Engineer: Which surface of the target does our binder cover? The target is the NADH:ubiquinone oxidoreductase intermediate-associated protein 30 domain-containing protein from Puccinia, possibly just one domain of it, and the binder is a nanobody.
Target sequence: MIVTHPGLCLFLFSIQLASLAPASLDIRRSNAPVVDDGQAENQDRAGTIKPFLVIFGSANRAWNTENWTEVSDTVRGGQSKAMLKYLDRSDRTAGVSLEGMLDTKTLGGAGFASQVYRHPISLPMADRYSAFFLEVEPVEEGHQGLVRTFTFGARDRPLGSPNESALTYQFDFQLPALVTVQRDSASTKLDQLVRISIPFNKLVPTFRGRPKSDEKPFDPHQITQISFMARSFFNHQSGPFLLNIRRLGLE
Starting nanobody sequence: QVQLQESGGGLVQAGESLRLSCAASGGTSSLYSMGWFRQAPGKEREFVASINLKSGAAYAMDFVKGRFTISRDNSKNTLYLQMNSLKPEDTAVYYCAASLSPYAHVYEGGYNYWGQGTQVTVSS

Computed backbone of the complex, before any changes:
């Protein structure tokens, strides 16, 4: 492929050099200085405003579900599924849903399904931050959720072939339940969002599903993969799952 | 400026109940939420439950659902955690925390003010 084709590179650079056009996306992210999305500093947080950087979920850094692919236990003959969909196709800032089915019967208690973004993200200002953040919806009371624990993953190693295992830094998180509601659900949806903080130093280096000790700390300056996964923890959870994500970023 | 003081911890038998209280004072009008964390020996501090002081929305982790209830008095200056059907694994130091952030945070980094903690010990 010749990157020097102006017209083709622009389309491929958005989508396919999207596969490598992470470079153009990276340039936009790395060339947007910590875009002080001013709103973090001007919100009702008197005196304790902390800077943050949105990776996905703002108008100028929208989700692009076309750049995410499913990786699931079907590679081992399982039947788990995961899709990433827009919550509102007409408003990319409304977020995305990770939804699917976690099957533990086919592989004897094992199961996983994930959506994976395999494009480099260059974050030269990453020294200013100490954690990822996710803004997610809580589990509504009355939903007896079968899958409540999800796994965030990130890689800071060069991308290998799709069939090669690679070190992934992982963080398991459980959705809290919303147990009392006293407001208009449509007008207060943002007030129902839960913020998950994922400190870089709490990410667990993992290889082939097992923690690896003695690995270097995660380096957020050059991210090569991001993932959201549902997994069974060997029969601990199974069935349909839903994780609604408004924004992913650094804080 | 904001100060949080926990009370109500102690030693109880499995199956019994305790009620924790957290009194908030100083500059409390700026707070958006209050909550409870706990830290068992050798473990990291973990979120238990929280309540948004403006809307009354309350959040709880699944491991305490149905057993613990978070609430507040009408003045919004006292937070409670009613703990029923206590188990030995509930043994921990329980911390009251408060946040200036309008977001519901489930990790300690989202909280600006902390109490000193109160010990809860559940014996078999």
């Amino acid at each position: 492929m010749i990157v020097t084709h102006p017209g083709l590179c622009l389309f491929l650079f958005s989508i396919q050099l999207a596969s490598l056009a992470p470079a153009s996306l990276d340039i936009r992210r790395s060339n947007a200085p910590v875009v002080d999305d001013g709103q973090a500093e001007n919100q009702d947080r008197a005196g304790t405003i902390k800077p943050f950087l949105v990776i996905f979920g703002s108008a100028n850094r929208a989700w692009n579900t076309e750049n995410w692919t499913e990786v699931s236990d079907t590679v081992r003959g399982g039947q788990s599924k995961a899709m990433l969909k827009y919550l509102d196709r007409s408003d990319r800032t409304a977020g995305v849903s990770l939804e699917g089915m976690l099957d533990t019967k086919t592989l004897g208690g094992a199961g996983f399904a994930s959506q994976v973004y395999r494009h480099p993200i260059s974050l030269p200002m990453a020294d200013r931050y100490s954690a990822f953040f996710l803004e997610v919806e809580p589990v509504e009371e009355g939903h007896q959720g079968l899958v409540r624990t999800f796994t965030f993953g990130a890689r800071d190693r060069p991308l290998g072939s799709p069939n090669e295992s690679a070190l992934t830094y992982q963080f398991d998180f459980q959705l809290p339940a919303l147990v009392t509601v006293q407001r208009d659900s449509a007008s207060t949806k943002l007030d129902q969002l839960v913020r998950i903080s994922i400190p870089f130093n709490k990410l667990v280096p993992t290889f082939r599903g097992r923690p690896k000790s003695d690995e270097k700390p995660f380096d957020p300056h050059q991210i090569t993969q991001i993932s959201f996964m549902a997994r069974s923890f060997f029969n601990h959870q199974s069935g349909p799952f839903l994780l609604n994500i408004r924004r992913l970023g650094l804080e | 400026q904001v100060q949080l003081q926990e009370s109500g911890g102690g030693l109880v038998q499995a199956g019994e109940s305790l009620r924790l209280s957290c009194a908030a004072s100083g500059g409390t009008s700026s707070l958006y939420s209050m909550g409870w964390f706990r830290q068992a020996p050798g473990k990291e501090r973990e979120f238990v439950a929280s309540i948004n002081l403006k809307s009354g929305a309350a959040y709880a982790m699944d491991f305490v659902k149905g057993r613990f209830t978070i609430s507040r008095d009408n003045s919004k200056n006292t937070l409670y955690l009613q703990m029923n059907s206590l188990k030995p694994e509930d043994t921990a130091v329980y911390y009251c925390a408060a946040s200036l952030s309008p977001y519901a945070h489930v990790y300690e980094g989202g909280y600006n003010y902390w109490g000193q903690g109160t010990q809860v010990t559940v014996s078999s």

Analyst: It covers the faces of two target strands, roughly Gln174 to Val181 and Leu193 to Ser197, plus nearby loops and helix ends. No binding experiment stands behind anything we say here: structures and effects alike are computed. Residues are numbered sequentially along each chain.

The surface is mixed. Target Leu178, Val194, Pro138, Pro176 and Ile196 offer greasy contacts, while Arg148, Arg195, Lys202 and Glu135 bring charge. In the starting model, the binder's second loop (CDR2) places Tyr59 on the greasy patch, and backbone hydrogen bonds from Ala58 and Ala60 line it up with the first strand. In the third loop (CDR3), Ala104 and Val106 do the same with Arg195. At the edge, the binder's Glu44 pairs with Lys202 and its Asp62 with Arg148.

Engineer: Start with CDR3. Tyr107 lies against target Phe171, Ile196 and Ser197. What does Tyr107 to Lys do?

Analyst: This mutant is a much poorer predicted binder, so the starting design remains the current lead. The model no longer places the binder with confidence, and the tyrosine's contacts can't be counted on. A likely reason is that lysine swaps an aromatic ring for a charged chain beside Phe171 and Ile196.

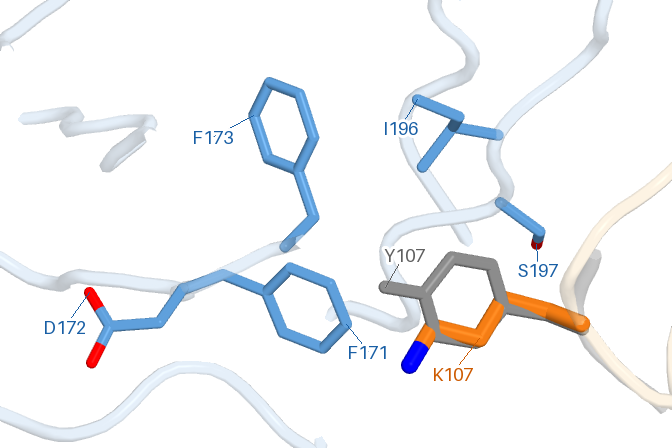
Close-up of Tyr107 to Lys, with the old side chain in gray, the new one in orange and target residues Phe171, Ile196 and Ser197 among those in blue. In every panel, a dashed line is a polar contact in that particular model; the text goes by what most predictions agree on, which may be fewer bonds.

Engineer: Now three changes together: Ala57 to Thr and Ala58 to Arg in CDR2, and Val106 to Ala in CDR3. Before them, Ala57 only grazes the target, Ala58 bonds through its backbone to Val179 and Thr180, and Val106 sits on Pro176, Val194 and Ile196.

Analyst: Predicted binding is greatly reduced, and the current lead stays. Again there is no trustworthy placement of the binder. Bulk and charge at 58, or the smaller side chain at 106, might each be to blame, but the trial can't separate them.

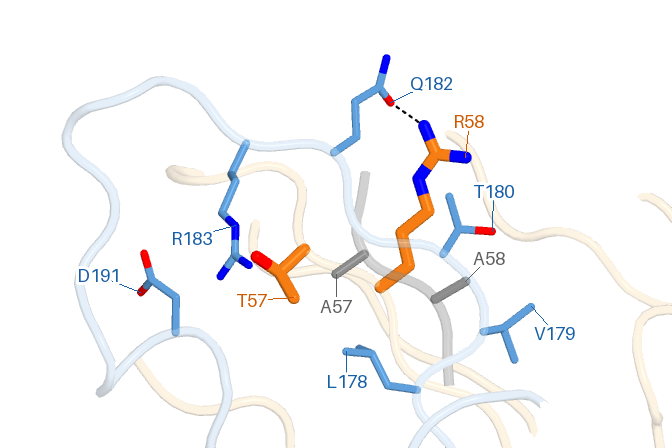
Close-up of Ala57 to Thr and Ala58 to Arg, with target residues Leu178, Val179, Thr180 and Asp191 among those drawn.

Engineer: Tyr103, also in CDR3, touches target Glu135 and Arg195 and hydrogen-bonds to Arg247. What about Tyr103 to Arg?

Analyst: Predicted binding is about the same, so the change isn't carried forward. The new arginine forms a salt bridge with Glu135 but sits close to Arg246 and Arg247. Attraction on one side is probably offset by repulsion on the other.

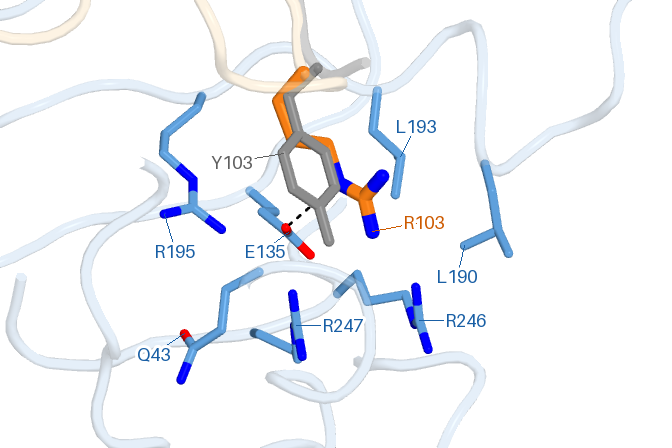
Close-up of Tyr103 to Arg, with target residues Glu135, Arg195, Arg246 and Arg247 among those drawn.

Engineer: Next is Tyr59 to Arg. The tyrosine rests on Pro138, Leu178 and Val194, and its side chain hydrogen-bonds to the backbone of Asp191.

Analyst: The mutant is a far poorer predicted binder, and the current lead is kept. The modelled position becomes unreliable. Arginine is long enough to reach, but its charge probably suits this greasy patch badly.

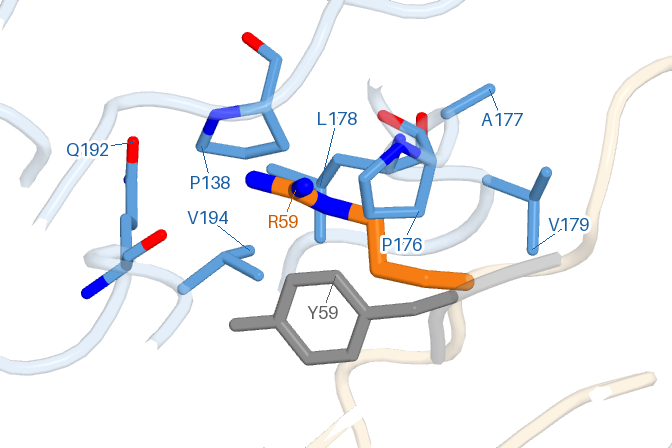
Close-up of Tyr59 to Arg, laid onto the earlier design's pose, with target residues Pro138, Leu178 and Val194 among those drawn.

Engineer: Pro102 in CDR3 has no lasting contact with the target. Does Pro102 to Tyr give it one?

Analyst: It does, yet predicted binding is essentially unchanged, and the current lead stands. Tyr102 hydrogen-bonds to target Asp191, while neighbouring Ala104 loses its packing against Val194. The gain and the loss may roughly cancel.

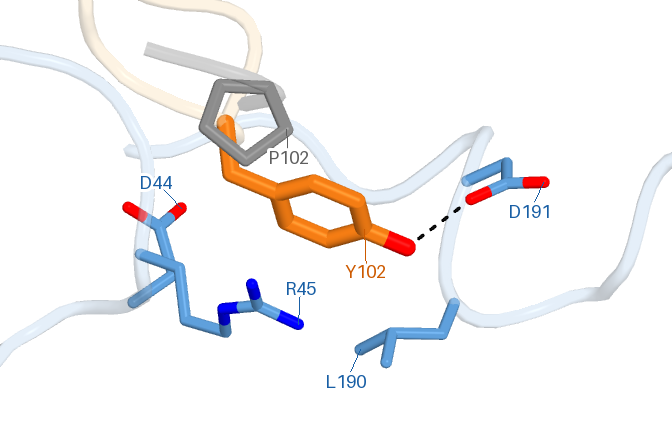
Close-up of Pro102 to Tyr, with target residues Leu190 and Asp191 among those drawn.

Engineer: Back to CDR2, where Ala57 only grazes Leu178 and Thr180. Try Ala57 to Leu alone.

Analyst: This is a much better predicted binder and becomes the current lead. Leu57 now lies against Leu178, Ser187, Asp191 and Gln192. Ser55 gains a backbone bond to Asp184, while Ala58 loses one to Thr180. The larger greasy side chain probably fills space that alanine leaves open.

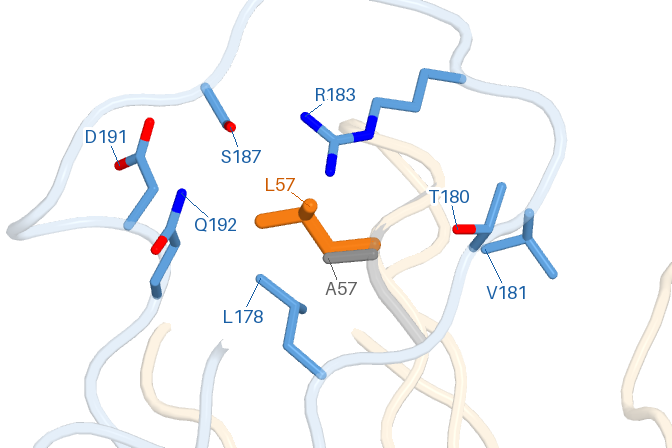
Close-up of Ala57 to Leu, with target residues Leu178, Ser187, Asp191 and Gln192 among those drawn.

Engineer: On that lead, combine Tyr59 to Asp, Tyr107 to Val and Asn112 to Arg. Tyr59 now hydrogen-bonds to the backbone of Gln192, Tyr107 still covers Phe171 and Ile196, and Asn112 makes no steady contact.

Analyst: Predicted binding is far weaker, and the Leu57 design remains the current lead. The binder's placement is lost in the model. Two contacting aromatic rings go at once, one of them for a negative charge, so the blame can't be divided.

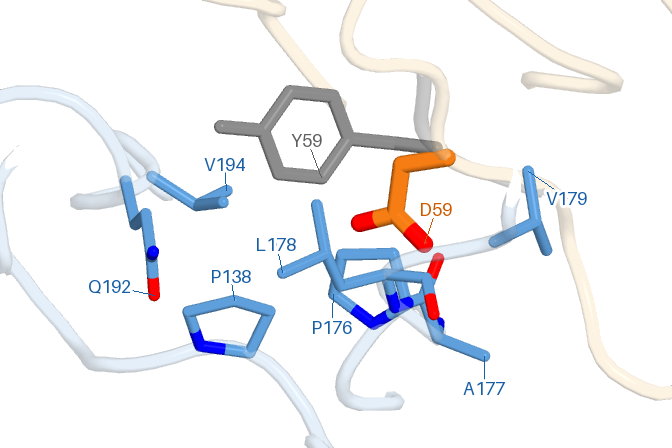
Close-up of Tyr59 to Asp, laid onto the earlier design's pose, with target residues Pro138, Leu178, Gln192 and Val194 among those drawn.

Engineer: Another triple: Ala58 to Phe, Tyr59 to Glu and Leu100 to Tyr. Ala58 has its backbone bond to Val179 and touches Val181, while Leu100 has no steady contact.

Analyst: The mutant is a much poorer predicted binder, so the lead doesn't change. No dependable arrangement emerges. A negative charge at 59 and a bulky ring at 58 are both plausible causes, but neither is tested alone.

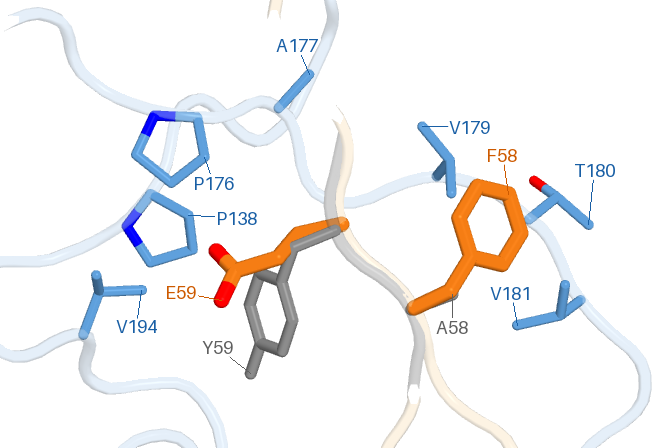
Close-up of Ala58 to Phe and Tyr59 to Glu, laid onto the earlier design's pose, with target residues Pro138, Val179, Val181 and Val194 among those drawn.

Engineer: What if position 57 keeps a side chain, but a small polar one: Leu57 to Ser?

Analyst: Predicted binding is sharply reduced, and Leu57 stays in the current lead. Ser57 only skims Leu178, Thr180 and Gln182. Tyr103 and Ala104 pick up contacts elsewhere, but these don't make up the difference. Serine is probably too small and too polar to replace leucine's packing.

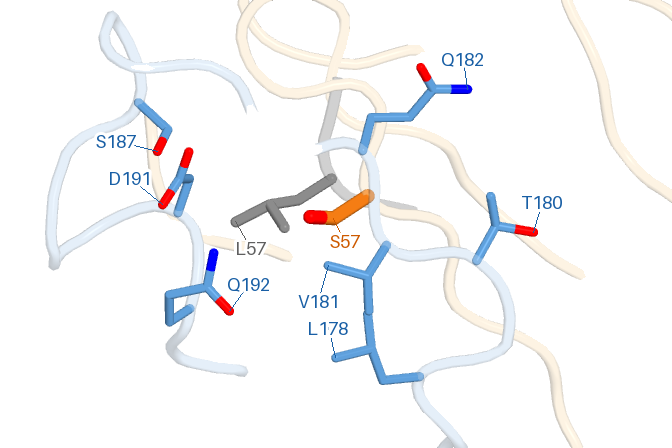
Close-up of Leu57 to Ser, with target residues Leu178, Ser187, Asp191 and Gln192 among those drawn.

Engineer: Now Ser55 to Thr, Tyr103 to Met and Ala104 to Thr together. Ser55 has its backbone bond to Asp184, Tyr103 lies on Arg195, and Ala104 touches Val194 while its backbone bonds to Arg195.

Analyst: The mutant is a better predicted binder and becomes the current lead. Met103 covers Glu41, Glu135, Leu193, Val194 and Arg195, a wider area than the tyrosine did. Thr104 keeps the old contacts, whereas Thr55 loses the bond to Asp184. The broader packing at 103 may help, but the three changes come as a set and share the credit.

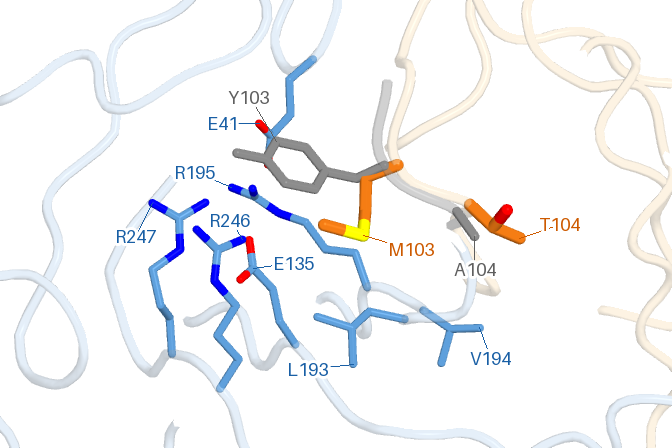
Close-up of Tyr103 to Met and Ala104 to Thr, with target residues Glu41, Glu135, Val194 and Arg195 among those drawn.

Engineer: Position 104 can be tested alone with Thr104 to Glu.

Analyst: Predicted binding falls heavily, and Thr104 stays. Oddly, Glu104 keeps both the packing on Val194 and the backbone bond to Arg195. The visible losses are nearby: Tyr59 no longer bonds to Gln192, nor Ser101 to Glu41. One possible cost is holding a negative charge against greasy Val194.

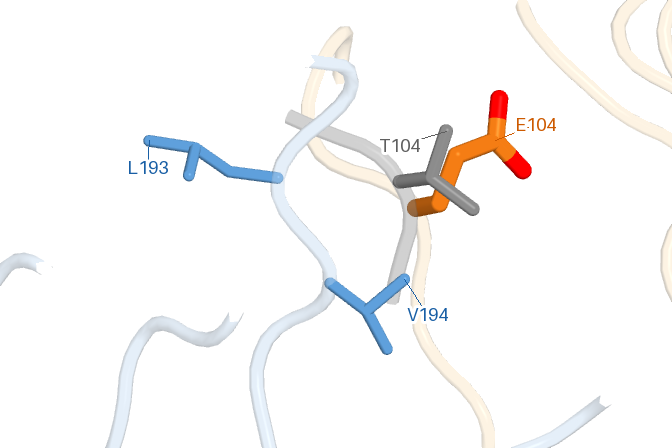
Close-up of Thr104 to Glu, with target residues Leu193 and Val194 drawn.

Engineer: Pro102 touches Ala40 and Glu41 in this lead. What does Pro102 to His do?

Analyst: Predicted binding is unchanged, or nearly so, and proline is kept. His102 has no steady contact, and Ser101 also lets go of Glu41. These contacts at the edge seem to count for little.

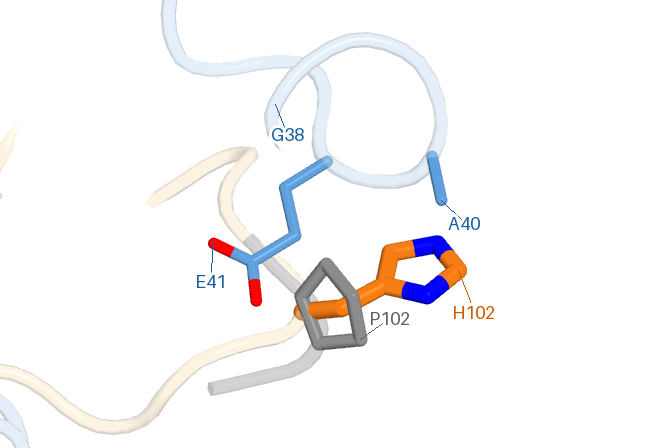
Close-up of Pro102 to His, with target residues Gly38, Ala40 and Glu41 drawn.

Engineer: His105 lies against target Arg195. Consider His105 to Pro.

Analyst: It is a better predicted binder and the new current lead. The contacts don't explain why: Pro105 hardly meets Arg195, Ser101 loses Glu41, and Thr104 loses its packing on Val194.

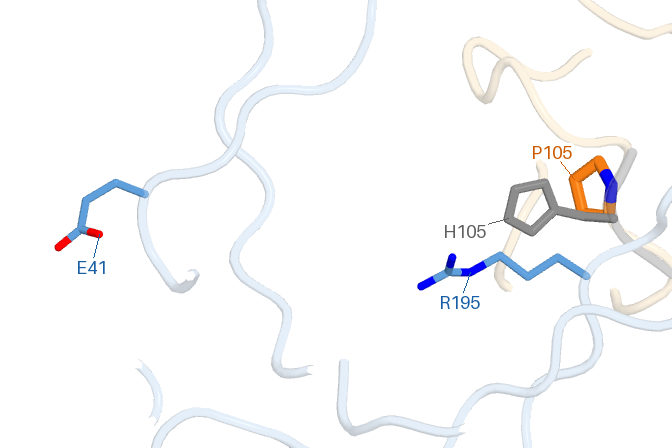
Close-up of His105 to Pro, with target residues Glu41 and Arg195 drawn.

Engineer: And an aromatic ring at the same place, Pro105 to Tyr?

Analyst: The mutant is a poorer predicted binder, so Pro105 remains. Tyr105 both packs on Arg195 and hydrogen-bonds to it, so here too the contact list fails to account for the result.

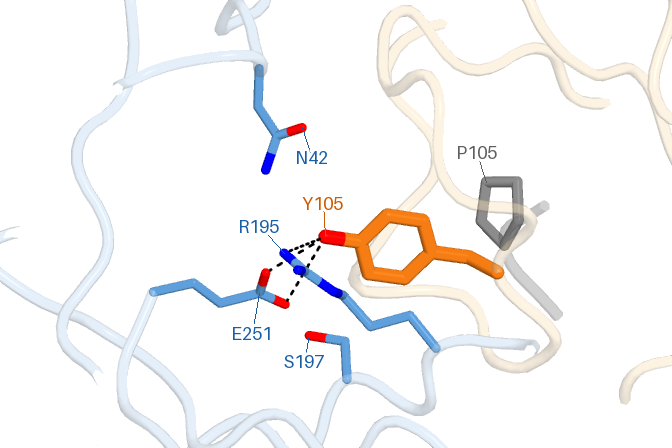
Close-up of Pro105 to Tyr, with target residues Asn42, Arg195, Ser197 and Glu251 drawn.

Engineer: Last, Tyr59 to Lys. The tyrosine still covers Pro138, Leu178 and Val194 and bonds to the backbone of Gln192.

Analyst: Predicted binding is greatly reduced, and the current lead survives. The model can't settle on a placement. As with arginine, a positive charge probably fits poorly where a ring meets greasy residues.

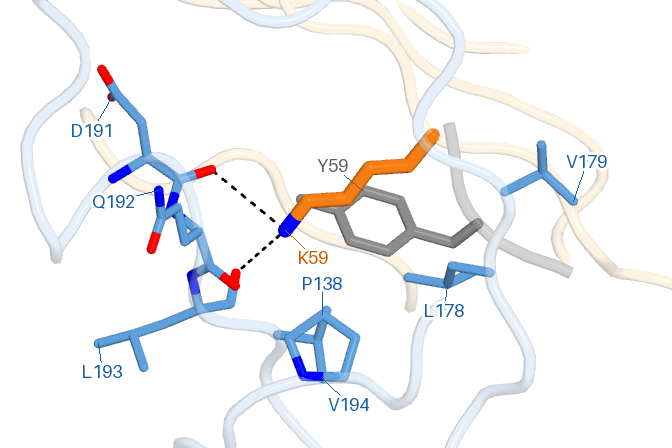
Close-up of Tyr59 to Lys, with target residues Pro138, Leu178, Gln192 and Val194 among those drawn.

Engineer: Which design is the overall best, then?

Analyst: The one carrying Ser55 to Thr, Ala57 to Leu, Tyr103 to Met, Ala104 to Thr and His105 to Pro. It is a far better predicted binder than the start, with a confident modelled interface.
Final nanobody sequence: QVQLQESGGGLVQAGESLRLSCAASGGTSSLYSMGWFRQAPGKEREFVASINLKTGLAYAMDFVKGRFTISRDNSKNTLYLQMNSLKPEDTAVYYCAASLSPMTPVYEGGYNYWGQGTQVTVSS

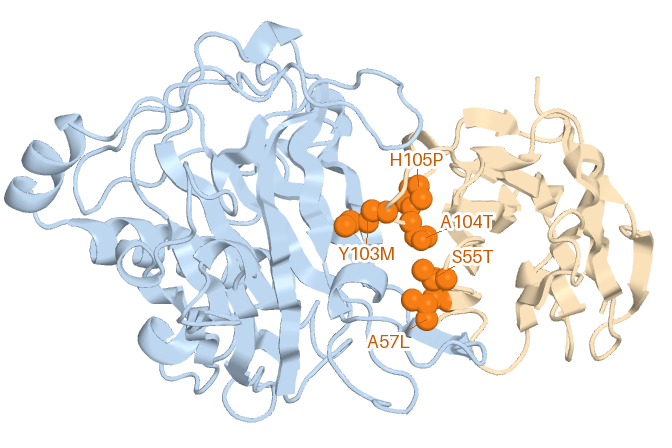
The whole final complex, with the target in pale blue, the binder in pale orange and the side chains that differ from the start as orange spheres.

Engineer: So what does this target want from a binder?

Analyst: The predictions favor a greasy, partly aromatic centre. Position 59 wants tyrosine: arginine and lysine each fail alone, and aspartate and glutamate fail within sets. Position 57 wants a large greasy side chain, with leucine well ahead of alanine and serine. Position 107 favors tyrosine over lysine; valine appears only in a failed set.

Small residues look safest at 58, and valine at 106, though their replacements were tested only in combination. At 104, threonine is favored over glutamate. At 103, arginine merely matches tyrosine, while methionine belongs to a set that improves. Position 105 favors proline over histidine or tyrosine, for reasons the contacts don't show, and 102 tolerates change.

Around this centre, Glu44 and Asp62 were never varied, but their negative charges suit target Lys202 and Arg148. Above all, avoid putting charge into the greasy patch around Leu178 and Val194, and don't assume that an added contact means stronger predicted binding.